# Mutational analysis of a nanobody designed against dihydroneopterin aldolase

The starting design was a nanobody (VHH) modelled with its CDR loops against a largely helical face of dihydroneopterin aldolase, a folate biosynthesis enzyme, from a Chitinophagaceae bacterium. All structures and binding outcomes were computed, and experiments might show otherwise. Residues are numbered sequentially along each chain, not by an antibody scheme.

Target sequence: MITIHLHNVLFYAYHGIHEEEKVLGNEYELSADIQFHEENEVIHSIQQTIDYVEIYNIIQKRMEVPSPLLETIIMDIGNSITKKYDNIRSISIHLKKNHPPVIGLQGSVGVSWQKQF

Starting design: QVQLVESGGGLVQPGGSLRLSCAASGINFRLTSAGWYRQAPGKQRELVARSFIDGDTLYADSVKGRFTISRDNDKSTVYLQMNSLKPEDTAVYYCNINELQLPSFRQRSSWGQGTQVTVSS

This is the structural model for those sequences.
Amino acid sequence: MITIHLHNVLFYAYHGIHEEEKVLGNEYELSADIQFHEENEVIHSIQQTIDYVEIYNIIQKRMEVPSPLLETIIMDIGNSITKKYDNIRSISIHLKKNHPPVIGLQGSVGVSWQKQF
Amino acid sequence: QVQLVESGGGLVQPGGSLRLSCAASGINFRLTSAGWYRQAPGKQRELVARSFIDGDTLYADSVKGRFTISRDNDKSTVYLQMNSLKPEDTAVYYCNINELQLPSFRQRSSWGQGTQVTVSS
Repeated sequence: MITIHLHNVLFYAYHGIHEEEKVLGNEYELSADIQFHEENEVIHSIQQTIDYVEIYNIIQKRMEVPSPLLETIIMDIGNSITKKYDNIRSISIHLKKNHPPVIGLQGSVGVSWQKQF
Repeated sequence: QVQLVESGGGLVQPGGSLRLSCAASGINFRLTSAGWYRQAPGKQRELVARSFIDGDTLYADSVKGRFTISRDNDKSTVYLQMNSLKPEDTAVYYCNINELQLPSFRQRSSWGQGTQVTVSS
């Protein structure tokens, strides 16, 4: 089993239901762990693995479409990745909004999506 | 150092055409999502079109069939061909380029200064 790690991938985007989020935007952080079963003793080509840049591109396409709910965004991302790569054994995605516009909240808010196959 | 040079804006009559260009330097343009936003007076900035790393495109519903985004990776330039222009298309158009930086996987976002498009009779 090989696990592909994308960690701390930062986006600036205009998601959310609040007017200030739609105008000013927010910083979003995504992490993903994607496990697949290698078919070769040693991987020597991009065709034998899951392409990190393609995973980033799938994520970026979705992040560039403003949406009210993080749940919708992360579900669309997870579904797009698993549709592209049919050899995934497990996937875990974490998406958070780094500076939520909630009075008194000094942390971040986020969602996780995961699947086993 | 990233620099974005926008051009092609101006005044045009309804039904006319304009072609916007955004030339980038100081980035790896092949690892970019590049596109255009617009902002009319008193309105929120809205996405118009994107050209993604893999060559896929995205258009706002209001411009589908009239606008075409394209890119020239050798010239590090993204283009917006705007046909059948309407008064509602009047806005400042901003080039936005999001570069994937490796190996960090951090996105570097850059914005142009904006170019005015005015559609009036």

Binder S33, R50 and N98 converged on target E64, with R50 forming a salt bridge. In CDR2, D54 and D56 paired with target K61, while F52 lay against target K61 and E64. In CDR3, L100 and F105 met target V53, Y56 and Y52, and Q107 hydrogen-bonded to target Y56 and Q60. Each new design was made from the best so far, the incumbent, and compared with it.

(1) Under F52K+F105Y, predicted affinity fell steeply. The two phenylalanines had rested against target K61, E64 and Y52, and the mutant could not be placed reliably. A lysine beside target K61 may have been repelled, but the two mutations were not separated.

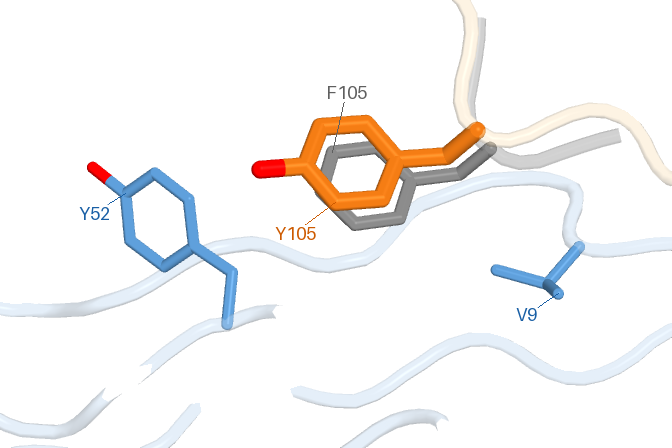
F105Y laid onto the earlier pose near target V9 and Y52, with the old side chain gray, the new one orange and target residues blue. Each close-up shows one of several predicted models, with close polar atoms joined by dashes; the text counts only contacts that most of the models share.

(2) As for F52W+L58Y, the binder was predicted to bind better, and this design became the incumbent. The tryptophan kept contact with target K61, reached Q60 and donated a hydrogen bond to E64, which a phenylalanine ring cannot do. Binder Y58 settled against target V65, which leucine had only grazed. Framework contacts with target K22 and P66 appeared, while CDR2 lost a contact with target Y56 and a hydrogen bond to N57. Either mutation, or both, could have supplied the gain.

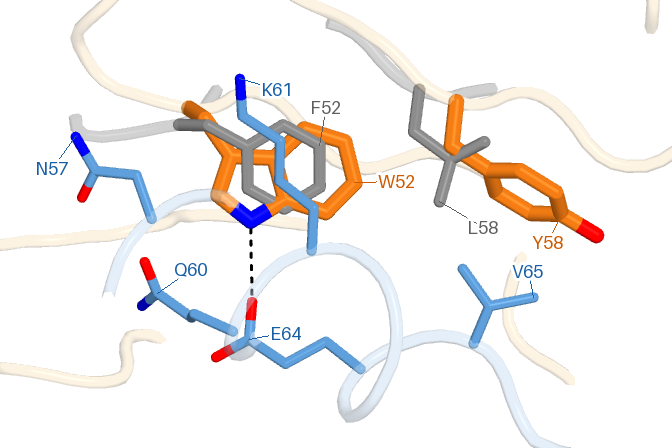
F52W+L58Y with target N57, Q60, K61, E64 and V65.

(3) With R50T in place, modelled binding was weaker than the incumbent's. Arginine had formed a salt bridge with target E64, and the mutant had no dependable pose. Threonine was probably unable to replace it, being short and uncharged.

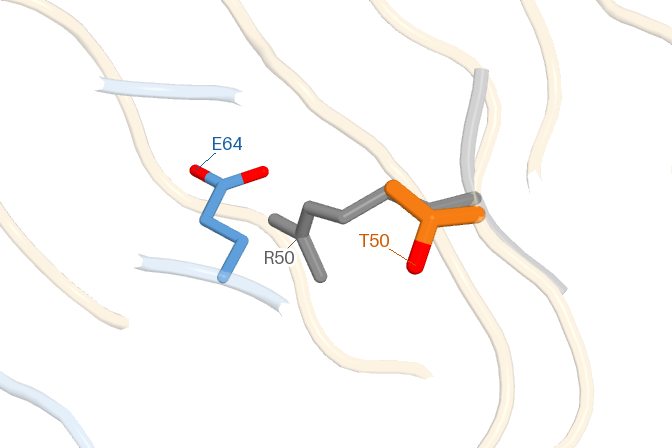
R50T with target E64.

(4) R50K was a predicted regression from the incumbent. Lysine retained both the packing and the salt bridge with target E64, so the contacts did not explain the loss. Arginine's broad guanidinium group may have offered better geometry than a single amine.

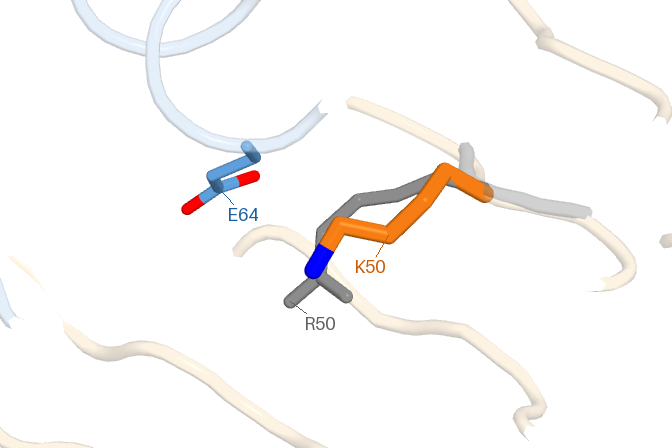
R50K with target E64.

(5) Under D54N+Y58R, computed affinity dropped sharply. Binder D54 had paired with target K61 and binder Y58 had covered target V65, but no trustworthy pose remained. Removing a negative charge and adding a positive one near a lysine and a hydrophobic residue could both have been costly.

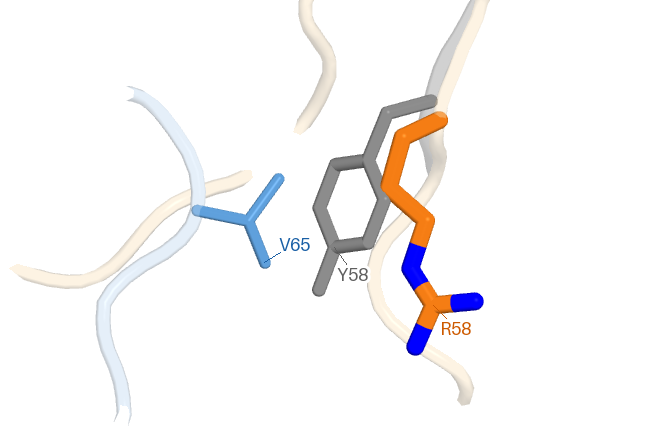
Y58R laid onto the earlier pose, with target V65.

(6) As for D54L, the binder was expected to bind worse. The salt bridge to target K61 gave way to a glancing contact with target N57, and binder F105 left target Y56. A hydrophobic side chain of similar size apparently could not make up for the missing charge.

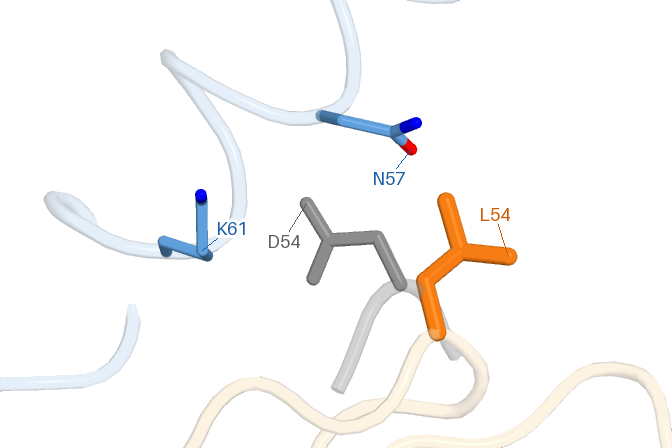
D54L with target N57 and K61.

(7) With F105M in place, predicted binding was about the same, and the incumbent stood. Phenylalanine had touched target V9, Y52 and Y56. Methionine kept only the last of these, while its backbone hydrogen-bonded to that of target L10, suggesting that the ring was dispensable.

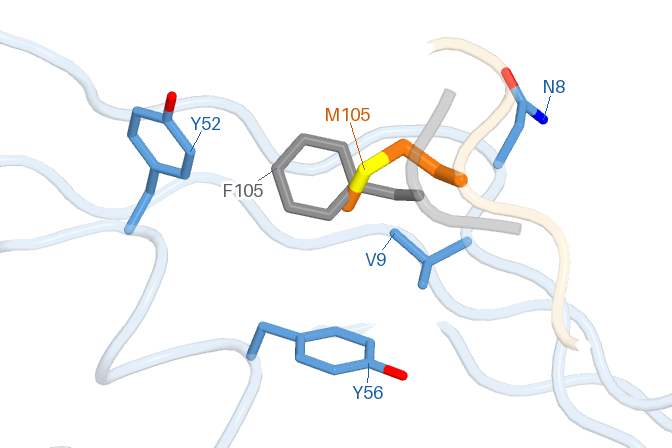
F105M with target N8, V9, Y52 and Y56.

(8) W52Y was a step back in modelled binding. Tyrosine stayed against target K61 but lost the contact with Q60 and the hydrogen bond to E64. Other contacts shifted in both directions, including the loss of binder L47 from target P66. This single change supported a specific role for the indole ring.

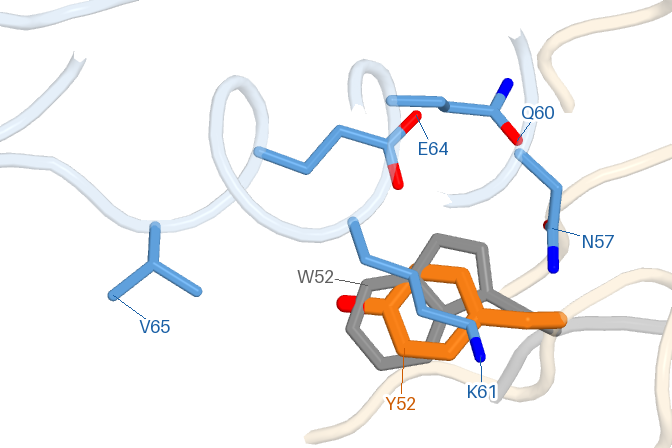
W52Y with target N57, Q60, K61, E64 and V65.

(9) Under S33L, predicted affinity moved far downward. This CDR1 serine had hydrogen-bonded to target Q60 and E64, and the mutant found no convincing placement. Leucine lacked the hydroxyl and probably crowded a tight polar site.

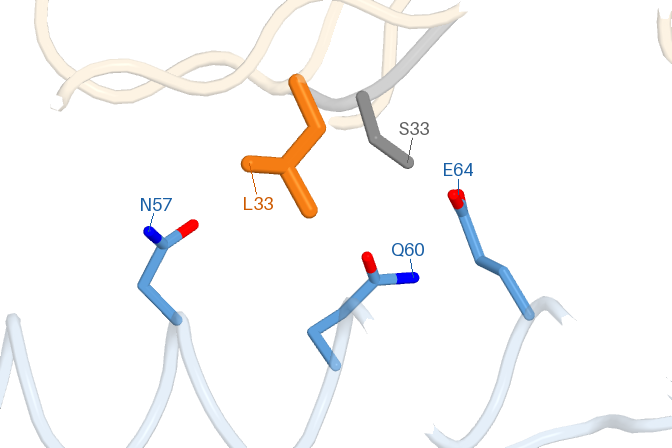
S33L with target N57, Q60 and E64.

(10) As for F105I, the binder was computed to bind about as well as before, and the mutation was not kept. Isoleucine held target V9 but let go of target Y52 and Y56. Elsewhere, binder R106 gained a salt bridge to target E27, while binder Q44 lost its packing against target K22. Another sizeable hydrophobic residue thus seemed adequate.

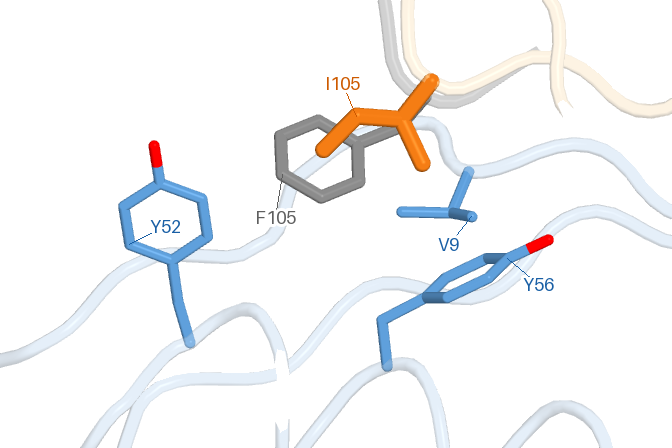
F105I with target V9, Y52 and Y56.

(11) With L100I+Q107K in place, modelled binding roughly matched that of the incumbent, which was retained. Binder residue 100 shifted from target Y56 to Q60, and residue 107 traded target F11, Y12 and E64 for a hydrogen bond to Y56. Contacts formed with target L10, K22 and P66, but the losses included binder R50's salt bridge. The gains and losses may have cancelled.

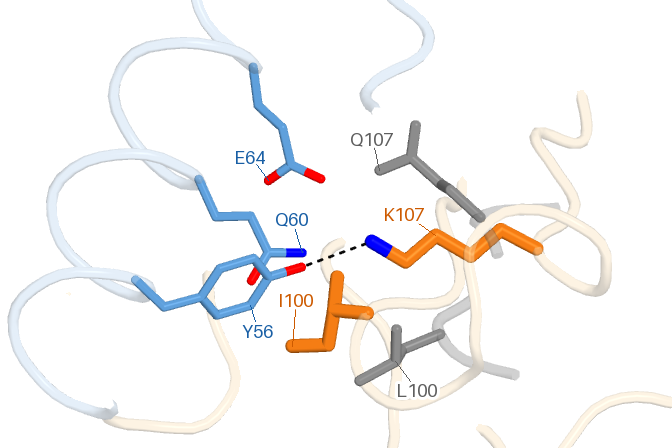
L100I+Q107K with target Y56, Q60 and E64, the old binder laid onto the new pose.

(12) W52Y+F105G was a large predicted regression. The replaced rings had engaged target Q60, K61 and E64 on one side and V9, Y52 and Y56 on the other, and the new pose was uncertain. Since W52Y alone had cost less, glycine probably added to the damage by removing packing and loosening CDR3.

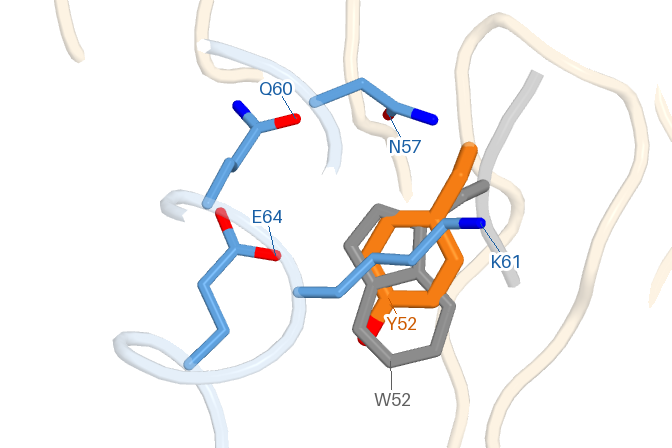
W52Y with target N57, Q60, K61 and E64.

(13) Under Q101R, predicted affinity rose, making this design the incumbent. Neither glutamine nor arginine touched the target consistently. Elsewhere, binder R45 bonded to the backbone of target K22, binder R106 paired with target E27, and binder S109 bonded to target Y14, while binder F105 left target Y56. The effect may have been indirect, through the conformation of CDR3, as no contact at the site explained it.

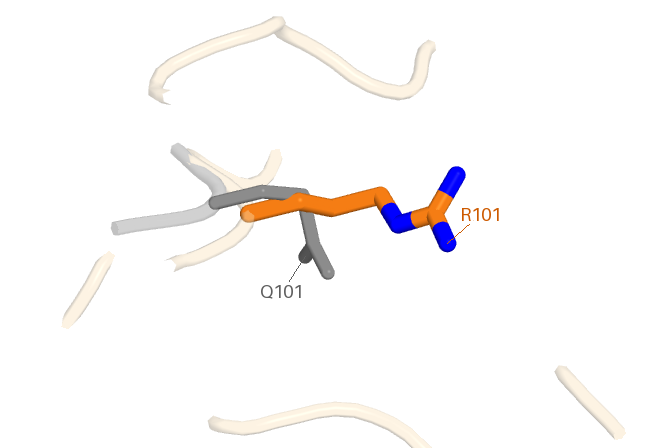
Q101R, the old binder laid onto the new pose, with no target residue near enough to draw.

(14) As for D56N+S109R, the binder was predicted to bind much worse. Asparagine still lay against target K61 but could not form the salt bridge. Arginine kept target Y12 and lost Y14. Binder Q107 gained a hydrogen bond to target Y56, but binder R106 parted from target E27. The lost charge and the added bulk were both plausible causes.

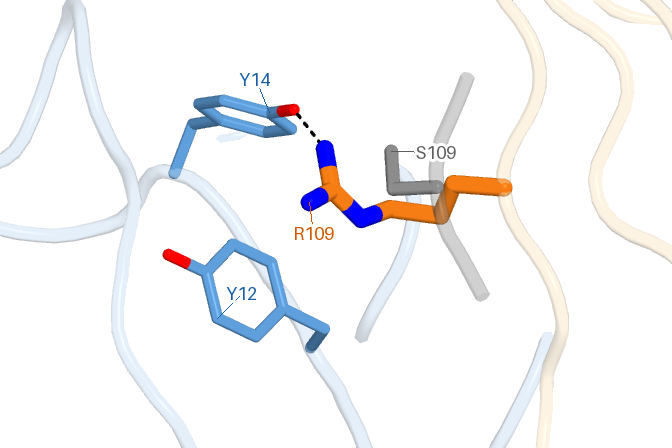
S109R with target Y12 and Y14.

(15) With S109P in place, computed binding was stronger, and the mutation joined the incumbent. Proline gave up serine's hydrogen bond to target Y14 but stayed against both Y12 and Y14. Binder W52, L100 and R108 gained contacts with target V65, Q60 and Y12, respectively, while binder Q107 left target F11. Proline sits well against aromatic rings and may also have steadied the loop.

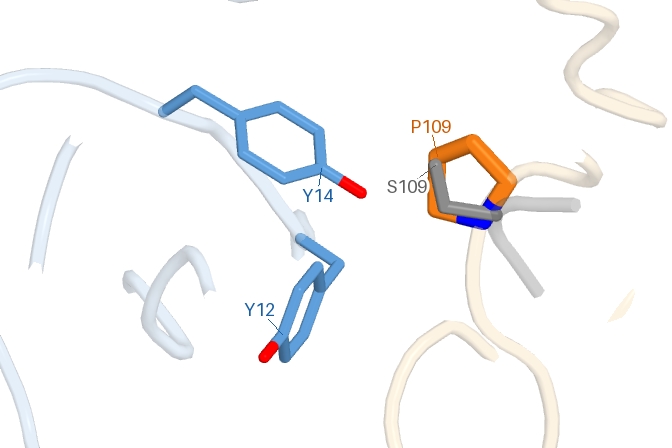
S109P with target Y12 and Y14.

(16) S104V brought essentially no predicted change and was not carried forward. Valine reached target L10, where serine had made no lasting contact, but the added hydrophobic contact appeared to count for little.

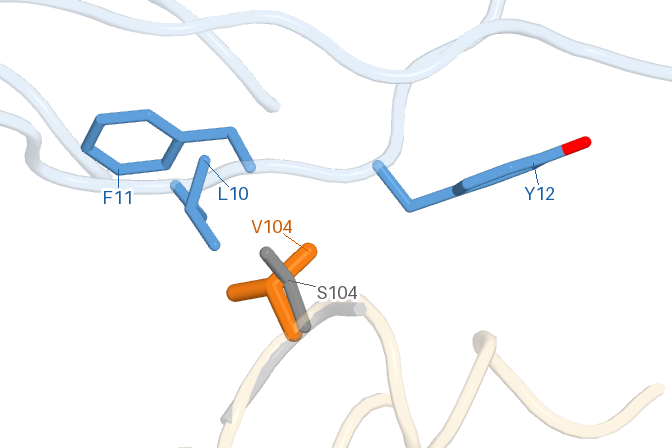
S104V with target L10, F11 and Y12.

(17) Under Y58I+P109D, modelled affinity fell heavily. The binder adopted a different pose, in which neither position kept its hold on target V65, Y12 or Y14. Aspartate probably suited the tyrosine pair poorly, although the loss of the ring at binder position 58 could also have been responsible.

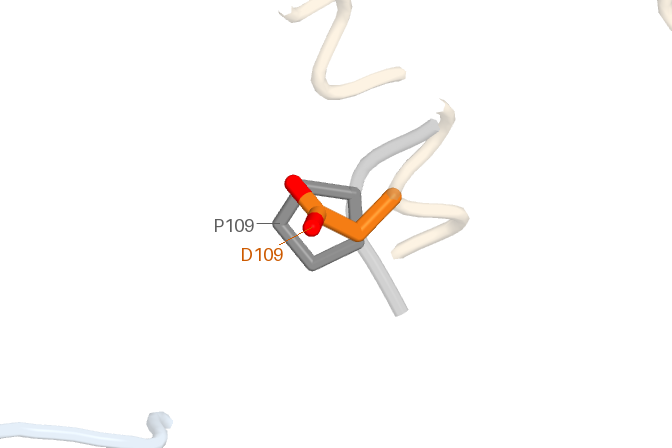
P109D, the old binder laid onto the new pose, with no target residue near enough to draw.

(18) As for Y58R alone, the binder was expected to bind far worse. Arginine only brushed target V65, which tyrosine had covered, and a new hydrogen bond from binder Y37 to the backbone of target E64 did not compensate. A flexible, charged side chain seemed a poor partner for the valine.

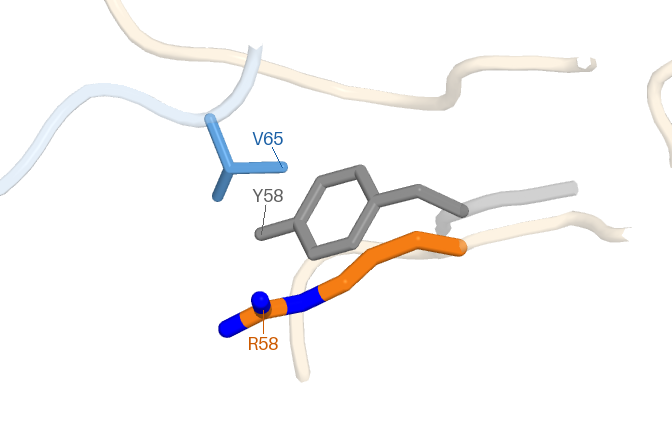
Y58R with target V65.

(19) With Y58F in place, predicted binding was about level with the incumbent's, so tyrosine was kept. Phenylalanine preserved the contact with target V65, implying that the ring mattered and the hydroxyl added little.

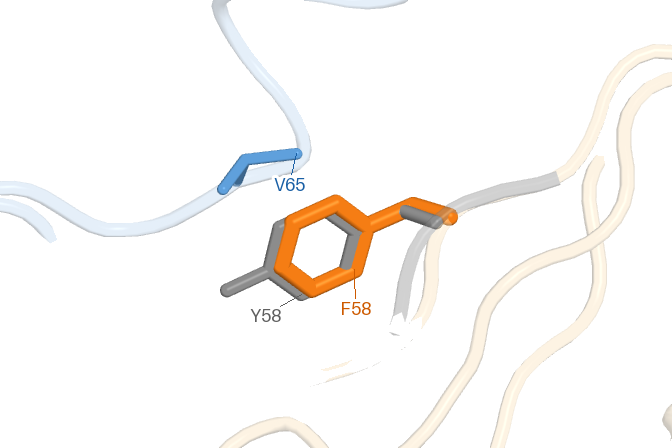
Y58F with target V65.

The best design overall was design 15, carrying F52W+L58Y+Q101R+S109P. It was predicted to bind far better than the starting design, and its interface was modelled with confidence.

Final design: QVQLVESGGGLVQPGGSLRLSCAASGINFRLTSAGWYRQAPGKQRELVARSWIDGDTYYADSVKGRFTISRDNDKSTVYLQMNSLKPEDTAVYYCNINELRLPSFRQRPSWGQGTQVTVSS

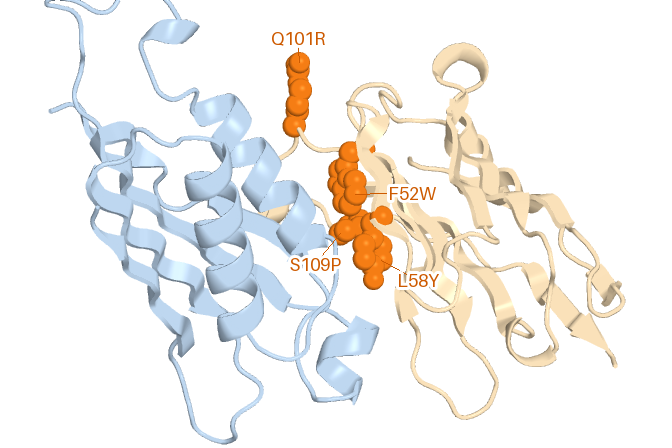
The final complex, with the target pale blue, the binder pale orange and the side chains that differ from the start as orange spheres.

Taken together, the predictions favored a binder anchored on target K61 and E64. Target K61 was best served by aspartates at binder positions 54 and 56, although only the former was tested alone. Target E64 was best served by a small polar residue at binder position 33, arginine rather than lysine at 50, and tryptophan at 52. Beside this polar core, the predictions favored an aromatic ring at binder position 58 over target V65, proline at 109 against target Y12 and Y14, and arginine at 101 despite its lack of steady contact. Binder position 104 tolerated valine, and 105 tolerated other sizeable hydrophobic residues, without benefit. The binder changes to avoid were bulk at 33, replacement of R50 or W52, loss of the acids facing target K61, and arginine at 58. On the weaker evidence of paired mutations, glycine at 105 and charged residues at 109 were also disfavored.